# Tuning a nanobody against a Vibrio DUF3024 domain-containing protein

The target, a DUF3024 domain-containing protein from Vibrio: MSVSQMAIGRLYKSIELLCGQRNANVSVELGKCLYEPLEDGIELYQAHFLLDSQHSEYTSPVAKISYDSQSQLWQFYVPKSGDDELTWVPYQALPTTNNLENILDLLESDPSGCFWS

The starting nanobody, numbered sequentially along its chain: QVQLVESGGGLVQAGGSLRLSCAASGATSGRGLMTWFRQAPGKEREFVAAVMASGGMATYLPSVKGRFTISRDNAKNTVYLQMSSLKPEDTAVYYCGGLARDPDDPNKLRKYWGQGTQVTVSS

In silico complex, binder last:
Amino acid sequence: MSVSQMAIGRLYKSIELLCGQRNANVSVELGKCLYEPLEDGIELYQAHFLLDSQHSEYTSPVAKISYDSQSQLWQFYVPKSGDDELTWVPYQALPTTNNLENILDLLESDPSGCFWS
Amino acid sequence: QVQLVESGGGLVQAGGSLRLSCAASGATSGRGLMTWFRQAPGKEREFVAAVMASGGMATYLPSVKGRFTISRDNAKNTVYLQMSSLKPEDTAVYYCGGLARDPDDPNKLRKYWGQGTQVTVSS
Repeated sequence: MSVSQMAIGRLYKSIELLCGQRNANVSVELGKCLYEPLEDGIELYQAHFLLDSQHSEYTSPVAKISYDSQSQLWQFYVPKSGDDELTWVPYQALPTTNNLENILDLLESDPSGCFWS
Repeated sequence: QVQLVESGGGLVQAGGSLRLSCAASGATSGRGLMTWFRQAPGKEREFVAAVMASGGMATYLPSVKGRFTISRDNAKNTVYLQMSSLKPEDTAVYYCGGLARDPDDPNKLRKYWGQGTQVTVSS
């Protein structure tokens, strides 16, 4: 198994646990954590059951994480949403890291309140 | 450009079943998250179900969980909502929406919505 395959496998397991812990919260008005596996990473989304002034869409992008096998660095993206499109842009505070746990800690702690709003 | 077309709506008696389809035309590039939502006359729109492009992860509005099943056929670029044990409160226009990946930029997705299909459940 290649270094990239091992890194991606660890990412998937970590996100599965993170989403599982979030989704175990019975206060479902905040919505459900969803993830989309990619060949080199993962995308995170949140599904909203009710629309309100802060949630004008039924699903919100949360983050994208990818692994660059050449640099052996994790890449961390946040969403930039427009009316008709979604663009993943580097997260300014930590655009790359060699330690996946740095990204997972940011997603879990959400220090700026921007990931899970 | 991708267009989404819903079909399969109609009139059905309570307890009955319907299968809704959401077909993406012109979409031969990457596939993304697909969502069903509904709106009854005089009510707010509400989320019904979503399925990820991989087809493995799906989520449902609690009131429809166990009765509705979302699935997708990626070869046909089509998402389905199998509705069973239908109730009069399920009467609504059902819409699909989704994301499609830009073939030239892996960091870009475009948002798409359909026109809706009417579901009427009579008591």

All structures and outcomes here came from computed predictions of the interface, and no affinity was measured.

## The CDR loops and the target's strands

Round 1 combined G32T and L33I in CDR1 with K111R in CDR3. Binder G32 had no steady contact, L33 packed against target Y45 and T59, and binder K111 formed a salt bridge with target E57 while reaching G82, D84 and E85. The combination was expected to enhance affinity and became the incumbent, the design to beat. The new T32 packed against and hydrogen-bonded to target Y45, I33 kept leucine's partners, and R111 lay against target E57 and hydrogen-bonded to target T59. The new hydrogen bonds may have helped, although no mutation was tested alone.

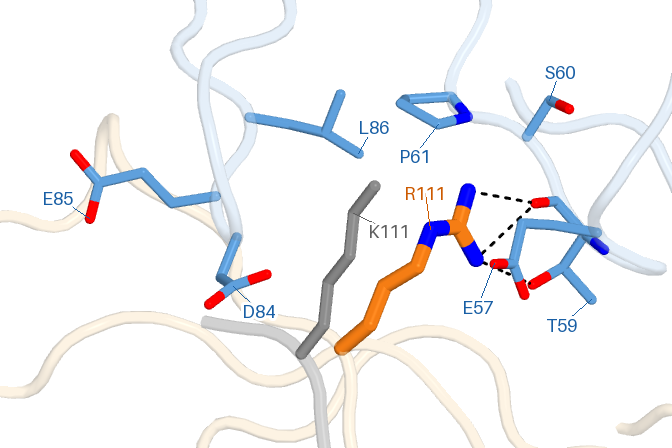
K111R near target E57, T59 and D84, with the old side chain gray, the new one orange and target residues blue. Throughout, dashed lines are the polar contacts of just the one model drawn; a bond that most other predictions lack is treated as absent in the text.

Round 2 tried M52F, A53G and R111L. Binder M52 nestled against target L34, Y35, E36 and Y45, binder A53 grazed target E36, and R111 held target E57 and T59. A large reduction in affinity was predicted. No reliable pose emerged, perhaps because phenylalanine could not follow methionine's flexible shape or because leucine lacked arginine's hydrogen-bonding group.

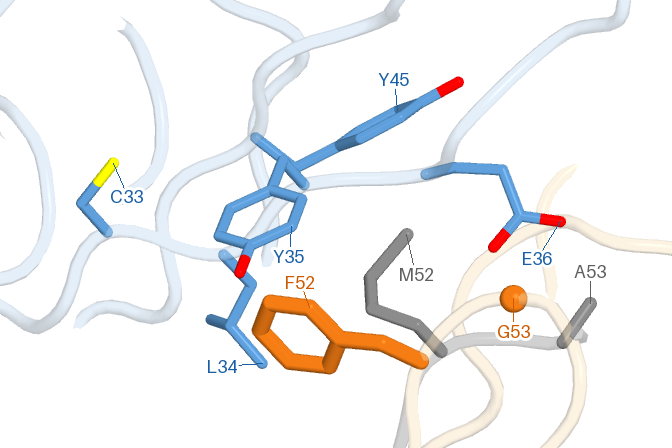
M52F and A53G, laid onto the incumbent's pose near target L34, Y35, E36 and Y45.

Round 3 introduced R31Y, A53G and L99I. Binder R31 had no lasting partner, A53 brushed target E36, and L99 leaned on target Y45. Together they were expected to enhance affinity, and all were carried forward. Binder G53 made a backbone hydrogen bond to target E36, I99 stayed against target Y45, and Y31 found no steady contact. Glycine may have let CDR2 settle closer, but its share of the gain was not isolated.

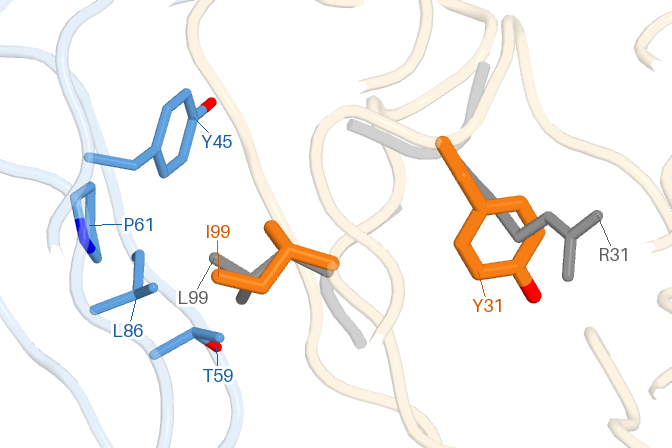
L99I and R31Y, with target Y45, T59, P61 and L86.

Round 4 made A100F, at a CDR3 position without steady target contact. Affinity was expected to be enhanced, making this the new incumbent. F100 had no steady partner either. Elsewhere, binder K108 gained a salt bridge to target E85, and binder L109 lost its packing against target P61. The effect may have been indirect, through the shape of the loop.

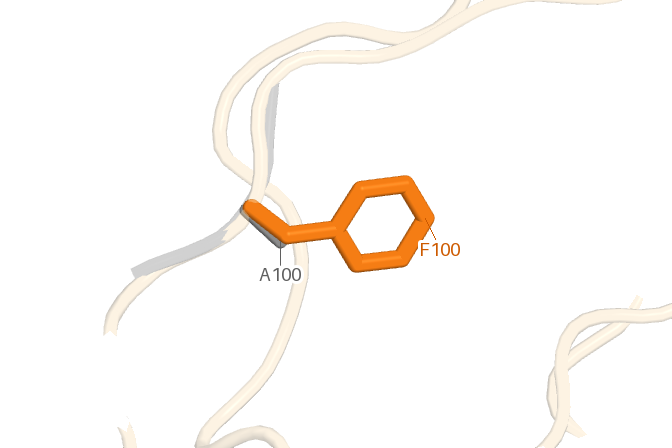
A100F, with no target residue close enough to be drawn.

Round 5 tested L109E. The leucine rested on target W88 and shared a backbone hydrogen bond with target L86. This single mutation was expected to reduce affinity sharply. The nanobody could no longer be placed with confidence, plausibly because a charged carboxylate suited this hydrophobic patch poorly.

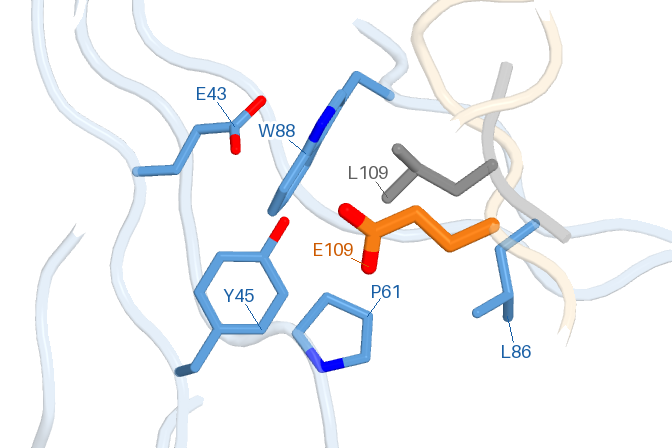
L109E, laid onto the incumbent's pose near target P61, L86 and W88.

## Around target E36, Y45 and E57

Round 6 brought Y31I, T32V and G53A. In the incumbent, Y31 skimmed target E36, T32 packed against and hydrogen-bonded to target Y45, and the G53 backbone bonded to target E36. Expected affinity was essentially unchanged, so the incumbent stayed. Binder V32 packed against target E36 and Y45 without the hydrogen bond, while I31 and A53 only grazed E36. Binder R111 also lost a hydrogen bond to target T59. Added packing, including by binder I99 and L109, may have offset these losses.

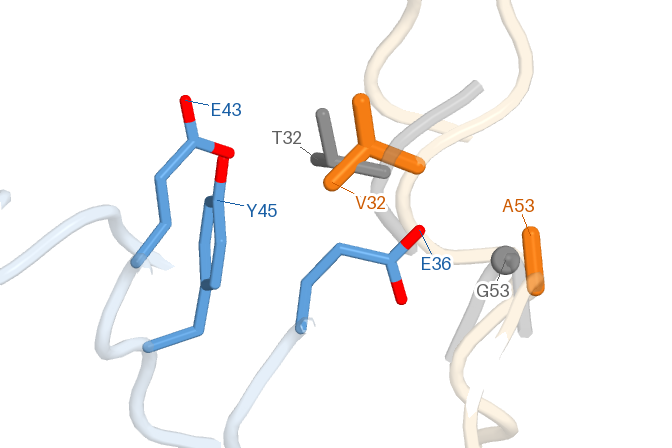
T32V and G53A near target E36, E43 and Y45.

Round 7 combined S54G, R110N and R111K. Binder S54 hydrogen-bonded to target E36 through both backbone and side chain, R110 lay against target E85, and R111 engaged target E57 and T59. The set was expected to reduce affinity. G54 kept only the backbone bond, N110 had no steady contact, and K111 formed a salt bridge with target E57 but let go of target T59. The salt bridge from binder K108 also disappeared, so a thinner polar network was a likely cause.

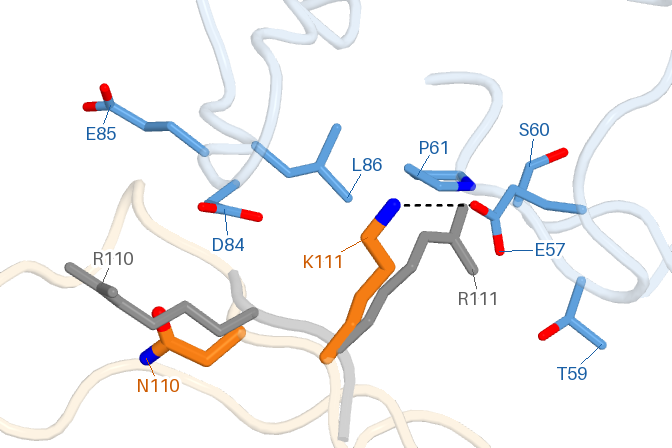
R111K and R110N near target E57, T59 and E85.

Round 8 applied I33S, R101G and R111M. Binder I33 sat against target Y45 and T59, R101 formed a salt bridge with target E43, and R111 met target E57 and T59. Predicted affinity fell steeply, and no dependable pose was found. Removing hydrophobic bulk and two positive charges at once probably cost too much on this acidic surface.

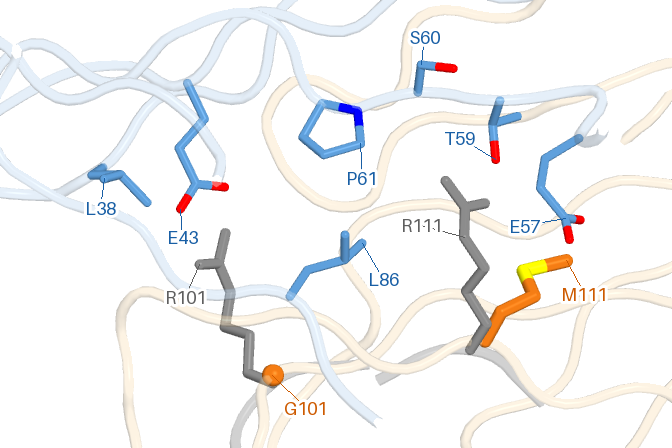
R111M and R101G, laid onto the incumbent's pose near target E43, E57 and T59.

Round 9 joined T32G and I33L with M52F. All three old residues touched target Y45, with I33 also reaching target T59 and M52 covering target L34 through E36. The variant was expected to reduce affinity greatly, and its placement was uncertain. Because G32 and L33 had been accommodated in the starting nanobody, suspicion fell on M52F, shared with round 2 but never tested alone.

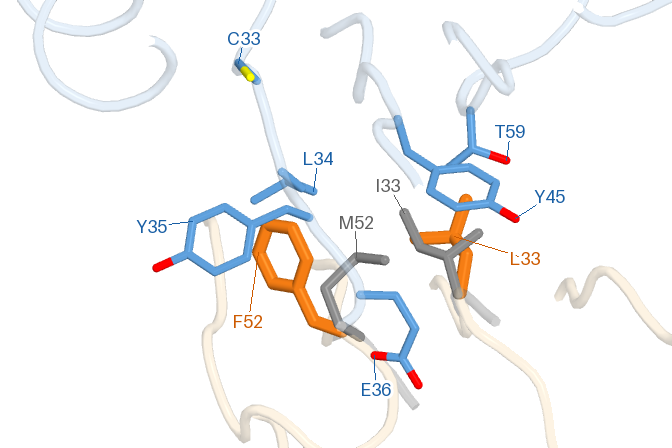
M52F and I33L, laid onto the incumbent's pose near target L34, Y45 and T59.

Round 10 made G53L, replacing the glycine whose backbone bonded to target E36. A reduction in affinity was expected. Leucine preserved that bond, while binder R111 lost a hydrogen bond to target T59. The local contacts did not explain the decline.

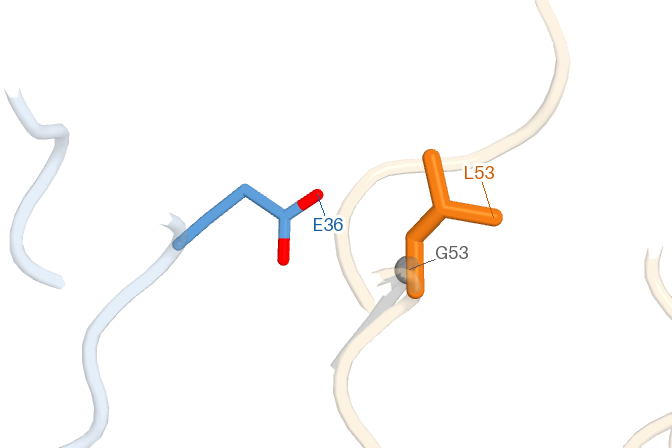
G53L beside target E36.

## Along the sheet, from target K32 to W88

Round 11 tried T59G, N107S and R111Y. The binder's T59 packed against target K32 and L34. Binder N107 hydrogen-bonded to target K64 and held W88 through packing and backbone pairing, while R111 contacted target E57 and T59. These mutations were expected to reduce affinity severely. No trustworthy pose remained, possibly because several separate anchors were disturbed together.

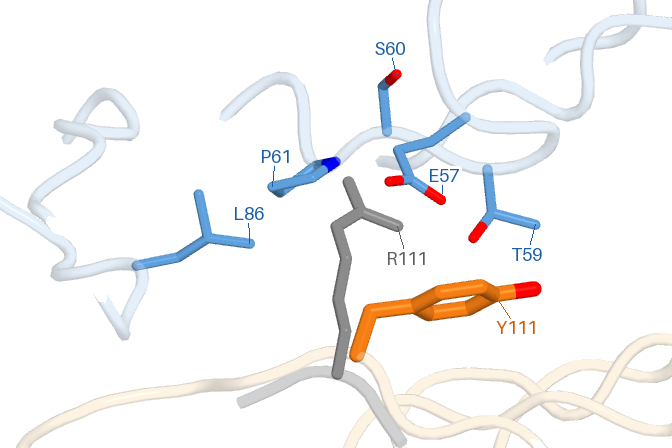
R111Y, laid onto the incumbent's pose near target E57, T59 and P61.

Round 12 introduced S54E, R101K and L109P, at positions that respectively contacted target E36, target E43, and target L86 and W88. The prediction was a much reduced affinity, with no clear binding geometry. Glutamate may have repelled target E36, and proline lacks the backbone NH that might have paired with target L86. Neither explanation was tested separately.

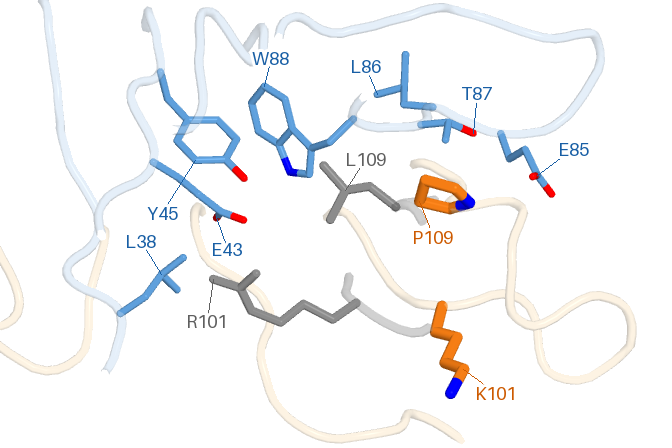
L109P and R101K, laid onto the incumbent's pose near target E43, L86 and W88.

Round 13 tested I33F, where isoleucine packed against target Y45 and T59. The mutation was expected to reduce affinity by a wide margin. Phenylalanine touched the same partners, while binder R111 traded a hydrogen bond to target T59 for a salt bridge with target E57. The larger ring may have shifted the interface, since keeping the same neighbors does not ensure the same fit.

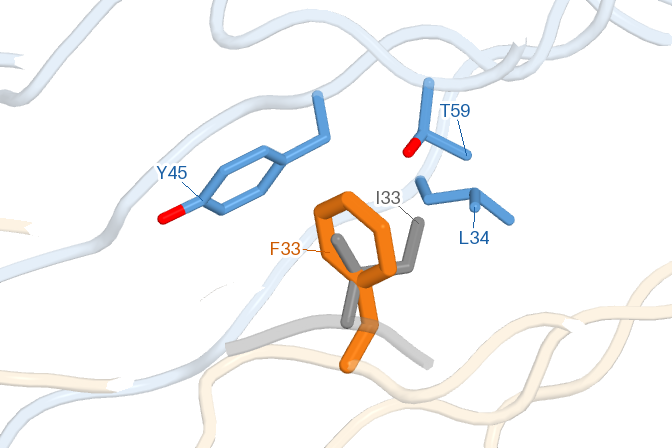
I33F near target L34, Y45 and T59.

## The CDR2 turn and the surface around target Y45

Round 14 changed the glycine bonded to target E36, this time as G53N. Affinity was expected to hold about level, and the incumbent was retained. Asparagine kept the backbone hydrogen bond, and its ease in adopting turn conformations may explain why it fared better than leucine.

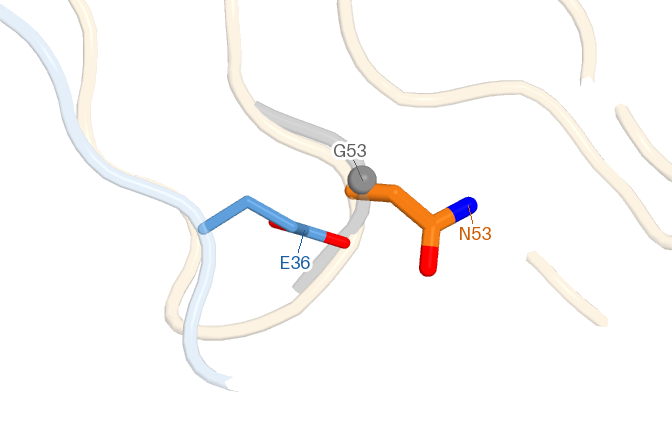
G53N beside target E36.

Round 15 restored starting residues with T32G, G53A and R111K. The outgoing residues hydrogen-bonded to target Y45, E36 and T59, respectively. The reversions were expected to reduce affinity. Binder A53 kept the backbone bond, but G32 only brushed target E36 and Y45, and K111 scarcely reached target E57, D84 and L86. Weaker contact at binder positions 32 and 111 was the likeliest cause, in line with round 1.

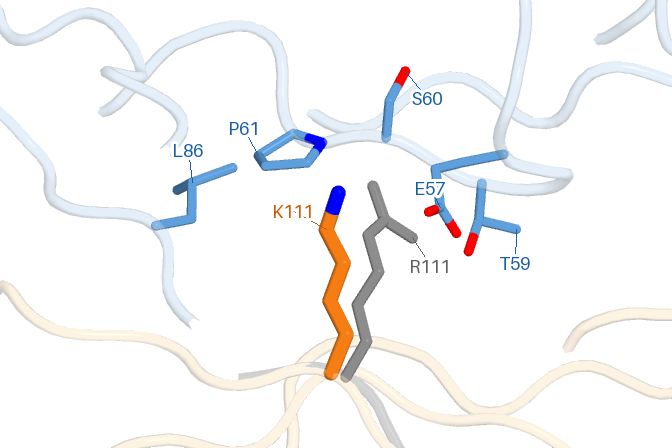
R111K near target E57, T59 and L86.

Round 16 combined T32F, G53N and N107I. Binder T32 engaged target Y45, G53 bonded to target E36, and N107 linked target K64 and W88. Expected affinity dropped heavily, and the pose was unresolved. Since G53N alone had been neutral, crowding at position 32 or loss of the polar side chain at 107 seemed more likely responsible.

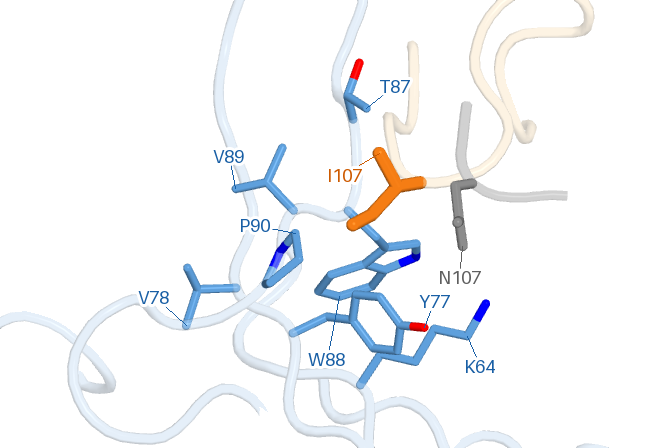
N107I, laid onto the incumbent's pose near target K64, Y77 and W88.

Round 17 made I99F, at a CDR3 residue resting on target Y45. This was expected to reduce affinity. The ring packed against target P61 and L86 instead, suggesting that it did not fit isoleucine's space and that its new partners were a poor substitute.

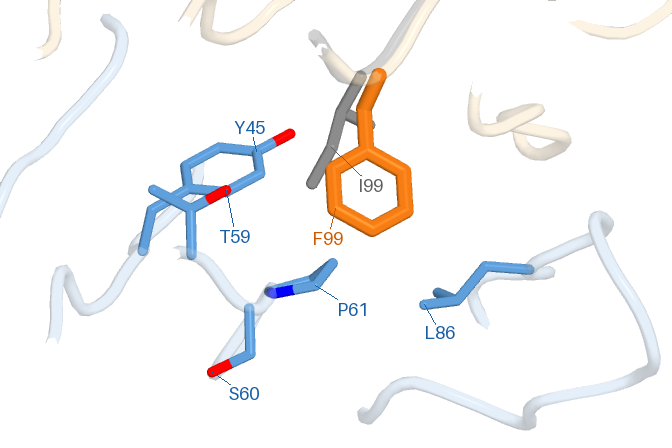
I99F near target Y45, P61 and L86.

Round 18 tested M57Y in CDR2, where methionine lay across target L34 and Y35. Predicted affinity declined. Tyrosine retained only the contact with target L34, perhaps because a rigid ring could not bend along the strand.

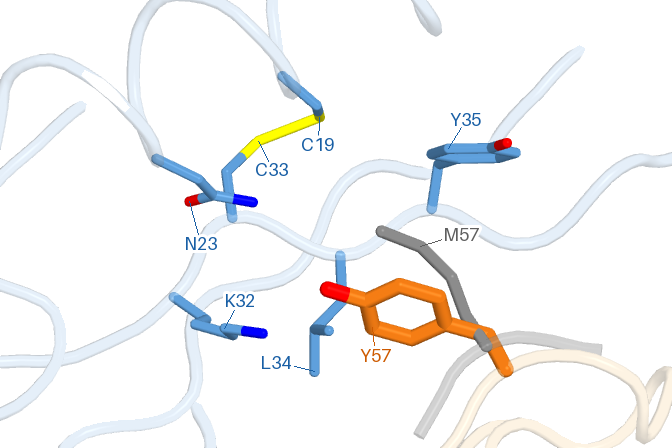
M57Y near target K32, L34 and Y35.

## The whole interface

The best design was the incumbent from round 4. Its mutations, R31Y, G32T, L33I, A53G, L99I, A100F and K111R, were together expected to enhance affinity greatly over the start.

Its sequence: QVQLVESGGGLVQAGGSLRLSCAASGATSGYTIMTWFRQAPGKEREFVAAVMGSGGMATYLPSVKGRFTISRDNAKNTVYLQMSSLKPEDTAVYYCGGIFRDPDDPNKLRRYWGQGTQVTVSS

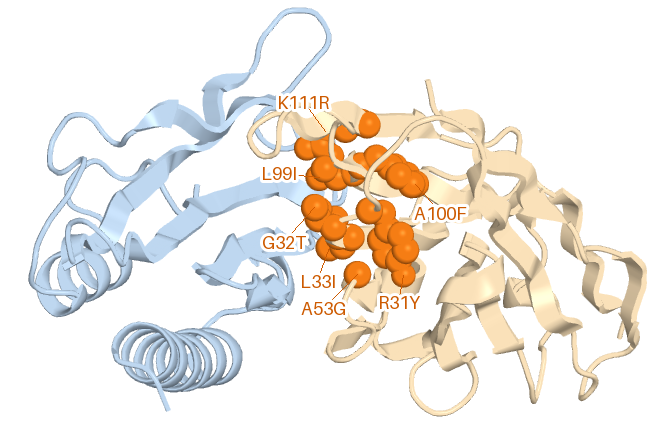
The final complex, with the target pale blue, the binder pale orange and side chains that differ from the start as orange spheres.

The predictions favored moderately sized, nonaromatic binder side chains on the sheet around target Y45 and L34: T32, I33, I99 and the flexible M52 and M57. Target E36 was met by binder G53 and S54, with asparagine tolerated at 53. Framework residues F37, F47 and P62, never varied, covered target Y58 and F49.

In CDR3, the predictions favored polar N107 and hydrophobic L109, their backbones paired with target W88 and L86, along with phenylalanine at 100 despite its lack of steady contact. The positively charged binder residues R101, K108, R110 and R111 faced target E43, E85 and E57, and arginine at 111 also reached target T59.

Single mutations argued against aromatic rings at binder positions 33, 57 and 99, leucine at 53 and a negative charge at 109. The predictions also disfavored phenylalanine at 52 and replacements of R101, N107 or R111, although that evidence came only from combined mutations.